Tuning an antibody against a PilT domain-containing protein

The starting design is an antibody Fv that rests on a largely helical face of a PilT domain-containing protein from Pseudanabaena sp. ABRG5-3. However plausible, the structures and binding effects here are computed predictions, not measurements.

Target: MNRHFVLDNNILVSALLVKNSAPFWVIKKVEEMGVILYSEATLLELNQVLNRKKFIKYFTVEEKQEFIVKLIESAEFN

Starting design: VH: QVQLVQSGAEVKKPGSSVKVSCEASGVDLNKYYFSWVRQAPGQGLEWMGGISLRYDVTNYAQKFQGRVTITADGLTSTVYMELSRLRSEDTAVYFCARAFPLPKGRPSALDIWGQGTMVTVSA VL: DIQMTQSPSSLSASVGDRVTITCRASQSVGILLNWYQQKPGKAPSLLIFSVTDLQSGVPSRFSGSGSGTDFTLTISSLQPEDFATYYCQQNLRTPLTFGQGTKVEIK

Numbering is sequential along each chain. Heavy-chain CDR-H3 lies along target E62, Q65, E66, K70 and E73, while the light chain covers a hydrophobic patch including target L43, L44, I68 and I72. Each step mutates the parent, the best design so far.

What do heavy-chain L102P and light-chain S50G do? They are predicted to weaken binding. In the parent, heavy-chain L102 packs against target Q65 and E66, and light-chain S50 grazes target N47 and Q65. The variant cannot be placed reliably; proline and glycine may disturb the shapes of their loops.

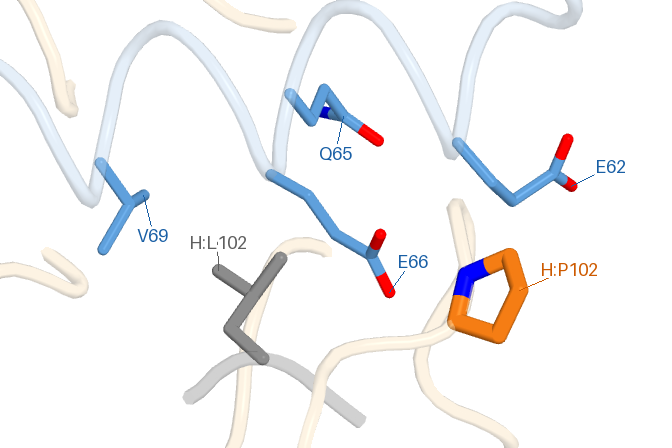
Heavy-chain L102P laid onto the parent's pose, with the old side chain gray, the new orange, and target E62, Q65, E66 and V69 blue. Each close-up shows one of several predicted models, with close polar atoms joined by dashes; some don't hold up in repeat predictions, and the text doesn't count them.

How do heavy-chain R54V and light-chain F49Y fare? Predicted affinity decreases. Valine cannot keep arginine's salt bridge to target E66, and tyrosine adds a hydroxyl where the framework phenylalanine meets target V61 and Q65. Without a dependable pose, either could be responsible.

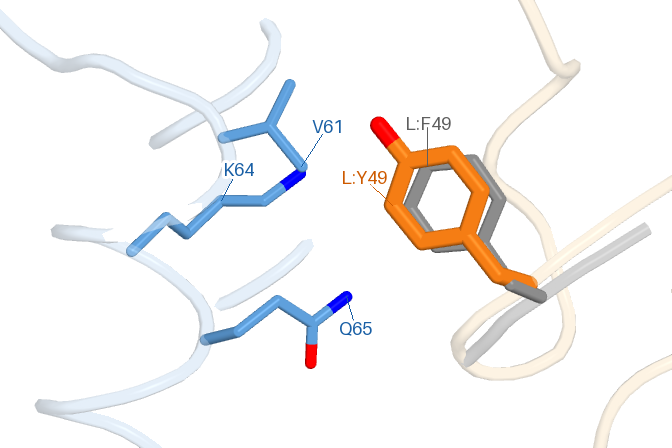
Light-chain F49Y beside target V61, K64 and Q65.

What about heavy-chain F100Y and P103Y, both in CDR-H3? They are predicted to be tolerated, and the parent stays. Heavy-chain Y100 keeps target E62 but loses E66, while heavy-chain Y103 meets target E73 where proline met K70. The heavy-chain R54 salt bridge and K104 packing disappear, perhaps offsetting any gain.

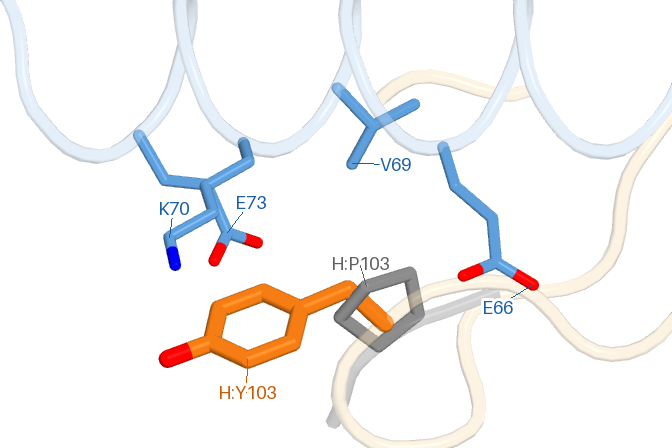
Heavy-chain P103Y beside target E66, V69, K70 and E73.

What follows from heavy-chain F100R and P101V? The pair is predicted to be severely damaging. The original ring lies against target E62 and E66, and the proline brushes E66. Arginine might seem suited to these acids, but no reliable pose emerges, possibly because the loop loses both packing and stiffness.

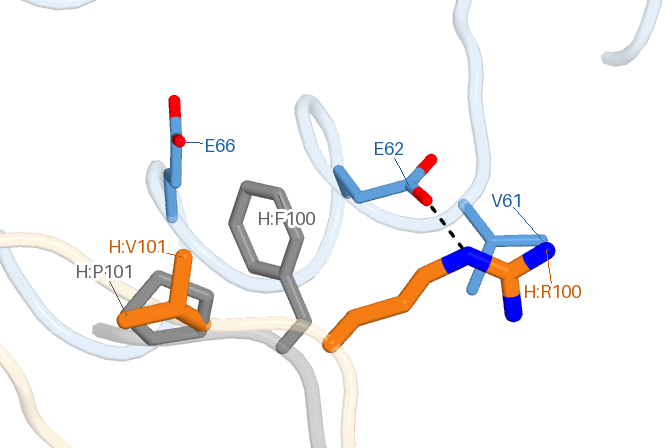
Heavy-chain F100R and P101V near target V61, E62 and E66.

What happens when heavy-chain P103Y accompanies light-chain L92Y? Predicted affinity increases, and this becomes the parent. Heavy-chain Y103 keeps proline's contact with target K70, adds E73, and forms a backbone hydrogen bond to E66. In CDR-L3, light-chain Y92 packs against target I72, which leucine only skimmed. The larger rings together seem to outweigh the contacts lost by heavy-chain R54, F100 and K104.

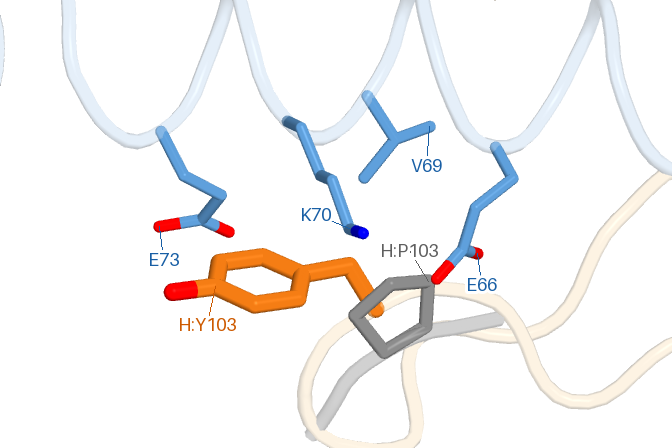
Heavy-chain P103Y with target E66, V69, K70 and E73.

How does this parent respond to heavy-chain L102H and light-chain V51F? The variant is expected to be a weaker binder. Light-chain F51 gains target L44, but histidine loses leucine's packing against target Q65, E66 and V69, and the heavy-chain Y103 hydrogen bond goes too. A restored heavy-chain R54 salt bridge apparently cannot compensate.

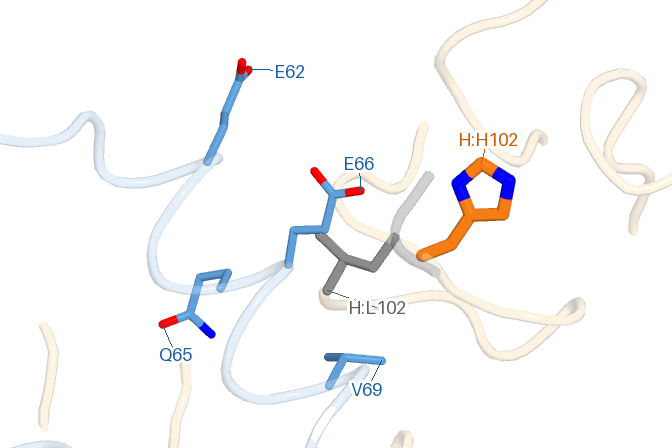
Heavy-chain L102H beside target E62, Q65, E66 and V69.

Where do heavy-chain L102W and Y103D lead? Predicted affinity decreases sharply. The parent's residues cover target Q65, E66, V69, K70 and E73, but the new contacts are uncertain. Tryptophan may crowd the helix, and aspartate may be repelled by its glutamates.

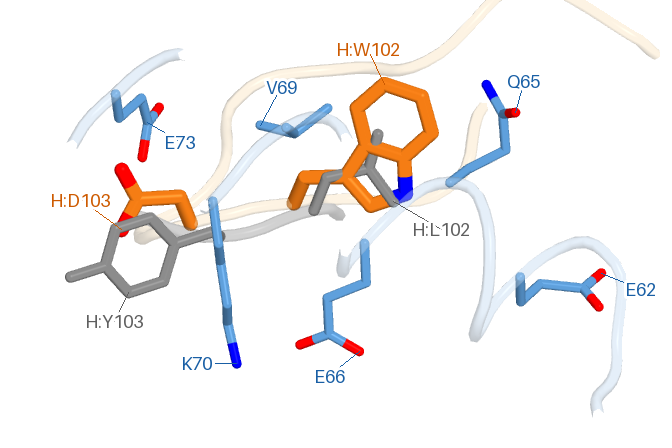
Heavy-chain L102W and Y103D near target Q65, E66, V69, K70 and E73.

Do heavy-chain V57I and F100Y make a difference? Predicted affinity is essentially unchanged, so the parent stays. Neither valine nor isoleucine in CDR-H2 steadily touches the target, and either ring rests on target E62, suggesting the hydroxyl adds little.

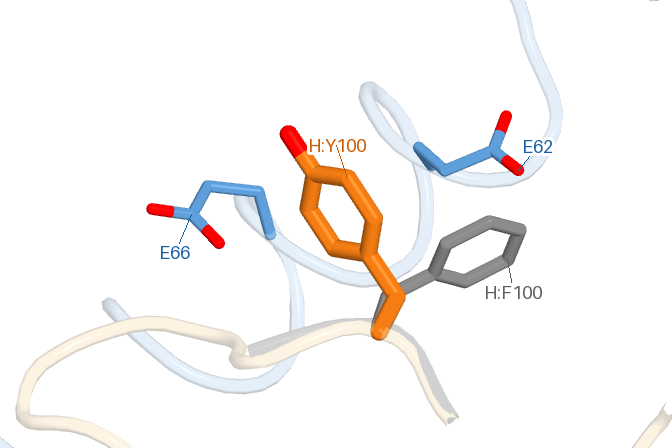
Heavy-chain F100Y beside target E62 and E66.

What comes of heavy-chain Y103V with light-chain F49S? They are expected to reduce affinity. Valine packs against target E66, V69 and K70 but lacks tyrosine's E73 contact and backbone hydrogen bond. Serine merely grazes target Q65, where phenylalanine covered V61 and Q65. Both probably bury less surface.

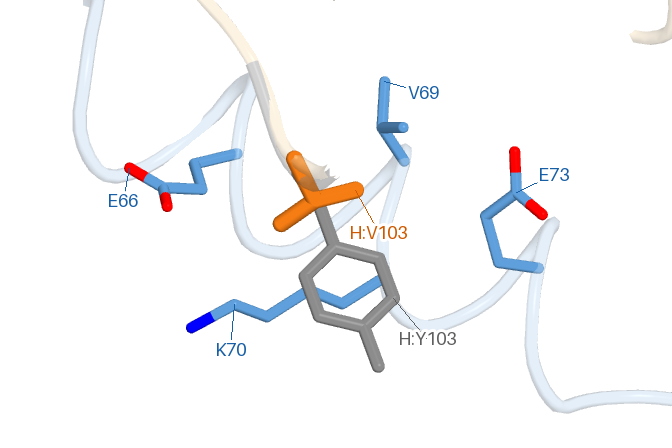
Heavy-chain Y103V beside target E66, V69, K70 and E73.

How does CDR-H3 take heavy-chain F100P and R106L? They are predicted to weaken binding greatly, leaving no trustworthy pose. Proline removes the ring that meets target E62. Leucine replaces an arginine that lies on target V69 and pairs with E73, a charge pairing it cannot reproduce.

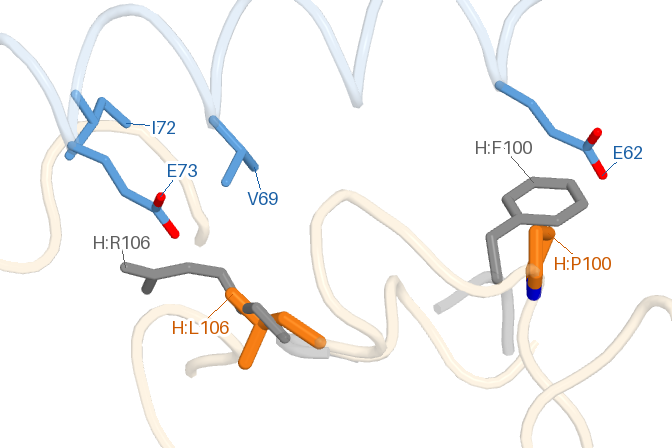
Heavy-chain R106L and F100P near target E62, V69, I72 and E73.

What is the effect of light-chain S28M and D53G? A much weaker binder is expected. The serine hydrogen-bonds to target E40, while the CDR-L2 aspartate hydrogen-bonds to target N47 and N51 and forms a salt bridge with K64. The variant's placement is unresolved, but neither replacement offers equivalent polar groups.

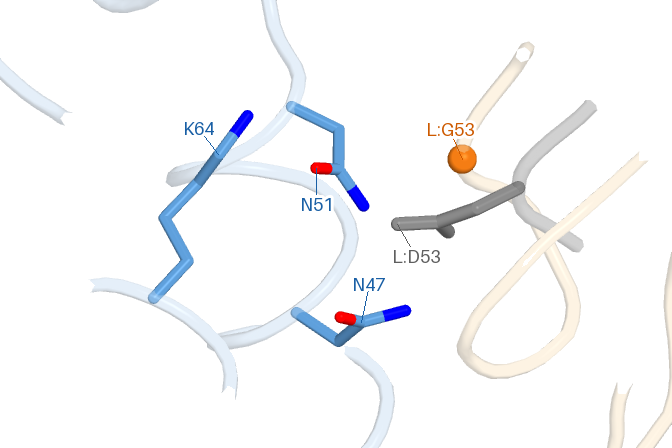
Light-chain D53G beside target N47, N51 and K64.

What do light-chain G30N and L32F bring to CDR-L1? They are predicted to be damaging. Asparagine brushes target E40, L43, I72 and F77, where glycine brushed only E40, and phenylalanine keeps leucine's contacts with target V69 and I72. These contacts do not explain the decline.

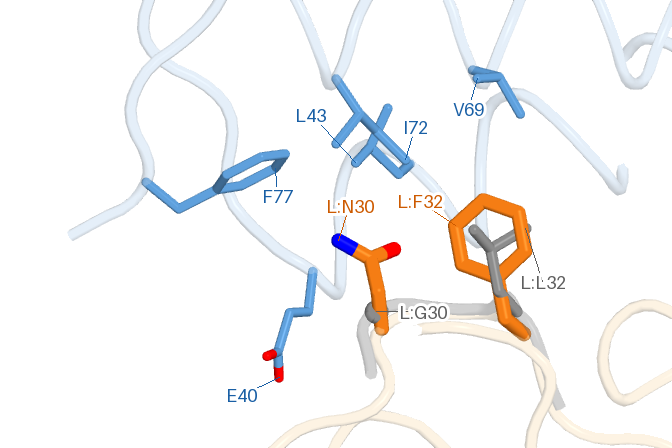
Light-chain L32F and G30N near target E40, L43, V69, I72 and F77.

How does heavy-chain F100R do alongside heavy-chain S108L? Predicted affinity decreases. Arginine adds a salt bridge to target E62, and leucine packs against target Q65, which serine hardly reached, but light-chain L32 loses target V69. An exposed salt bridge may scarcely repay the cost of shedding water.

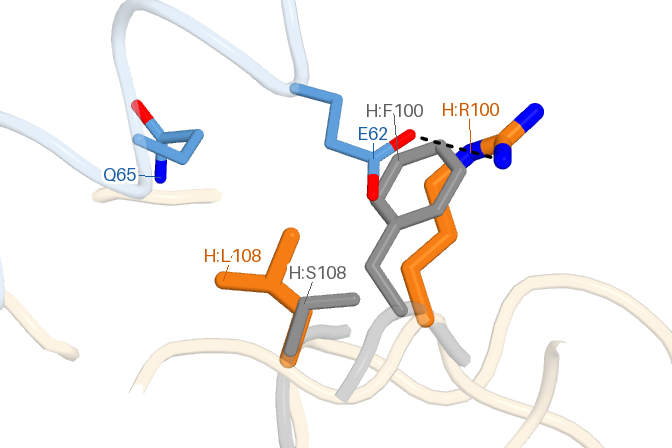
Heavy-chain F100R and S108L beside target E62 and Q65.

What about heavy-chain Y103N with light-chain S28G? The pair is expected to reduce affinity. Asparagine still meets target K70 and E73, trading the backbone hydrogen bond to E66 for a hydrogen bond to E73. Glycine loses serine's bond to target E40. Either change could account for the result.

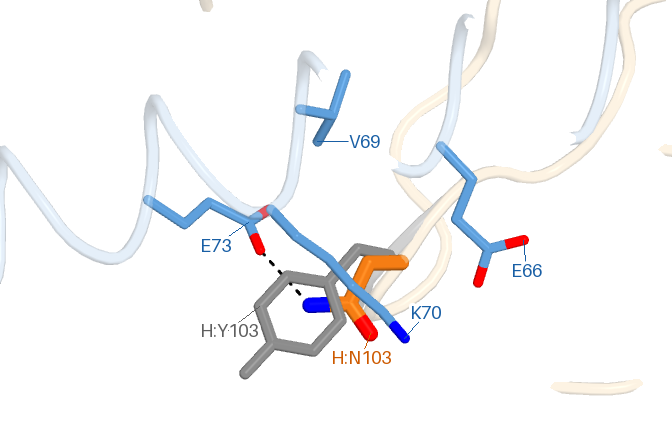
Heavy-chain Y103N beside target E66, V69, K70 and E73.

How do light-chain G30Y and N91H fare? They are predicted to strengthen binding, and both are carried forward. Where glycine only grazed target E40, tyrosine packs against target E40, L43, I72 and F77. Light-chain position 91 makes no steady contact before or after, and heavy-chain L102 and light-chain L32 lose target V69. Covering the mostly hydrophobic patch is the likely gain, though histidine could contribute indirectly.

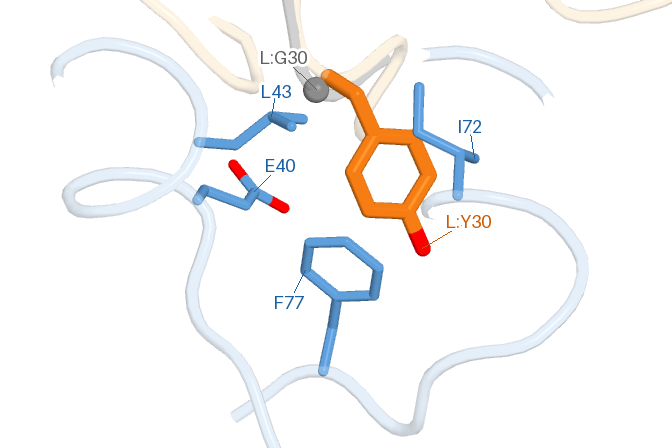
Light-chain G30Y beside target E40, L43, I72 and F77.

What happens with heavy-chain Y103L and light-chain I31Y? Predicted affinity decreases steeply, and the variant has no convincing placement. Light-chain I31 nestles among target L43, L44, N47 and I68, where tyrosine may not fit, and leucine removes the ring lying on target K70 and E73.

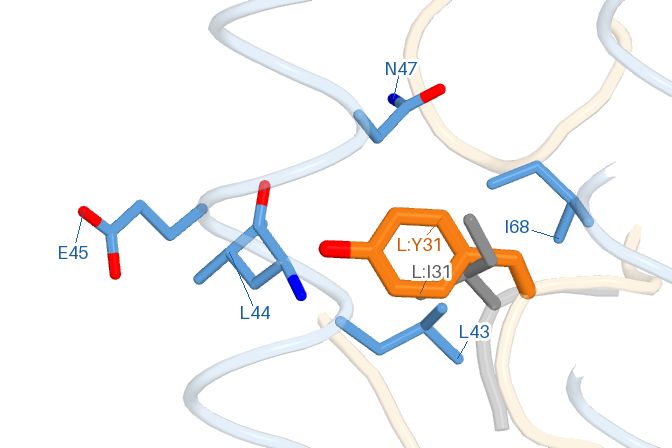
Light-chain I31Y beside target L43, L44, N47 and I68.

The best design carries heavy-chain P103Y and light-chain G30Y, N91H and L92Y. It is expected to be a much stronger binder than the starting design, with moderate confidence in its modelled interface.

Final design: VH: QVQLVQSGAEVKKPGSSVKVSCEASGVDLNKYYFSWVRQAPGQGLEWMGGISLRYDVTNYAQKFQGRVTITADGLTSTVYMELSRLRSEDTAVYFCARAFPLYKGRPSALDIWGQGTMVTVSA VL: DIQMTQSPSSLSASVGDRVTITCRASQSVYILLNWYQQKPGKAPSLLIFSVTDLQSGVPSRFSGSGSGTDFTLTISSLQPEDFATYYCQQHYRTPLTFGQGTKVEIK

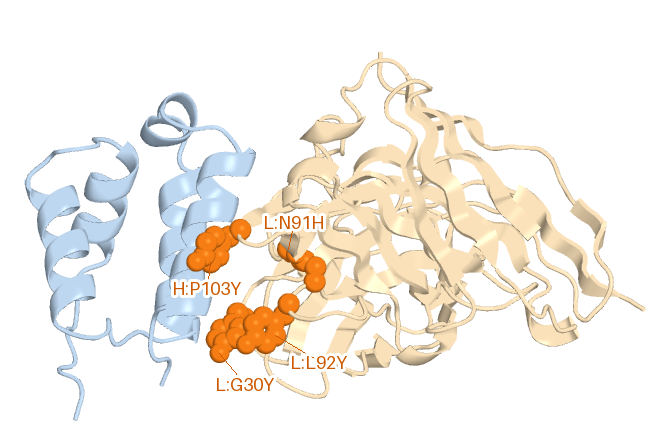
The final complex, target pale blue and binder pale orange, with side chains that differ from the start as orange spheres.

What does this target want from a binder? The predictions favor tyrosines at heavy-chain 103, over target K70 and E73, and light-chain 30, against target L43, I72 and F77. Light-chain Y92 also arrives with a predicted gain, though its packing on target I72 is not among the final contacts. Mutations come in pairs throughout, so each preference is an inference.

The predictions also favor keeping aromatic rings at heavy-chain 100 and light-chain 49, and aliphatic side chains at heavy-chain 102 and light-chain 31 and 32. Polar partners complete the interface: heavy-chain R106 for target E73, light-chain S28 for target E40, and light-chain D53 for target N47, N51 and K64. The models argue against removing those partners, adding prolines to CDR-H3, placing an acid at heavy-chain 103, or enlarging light-chain I31.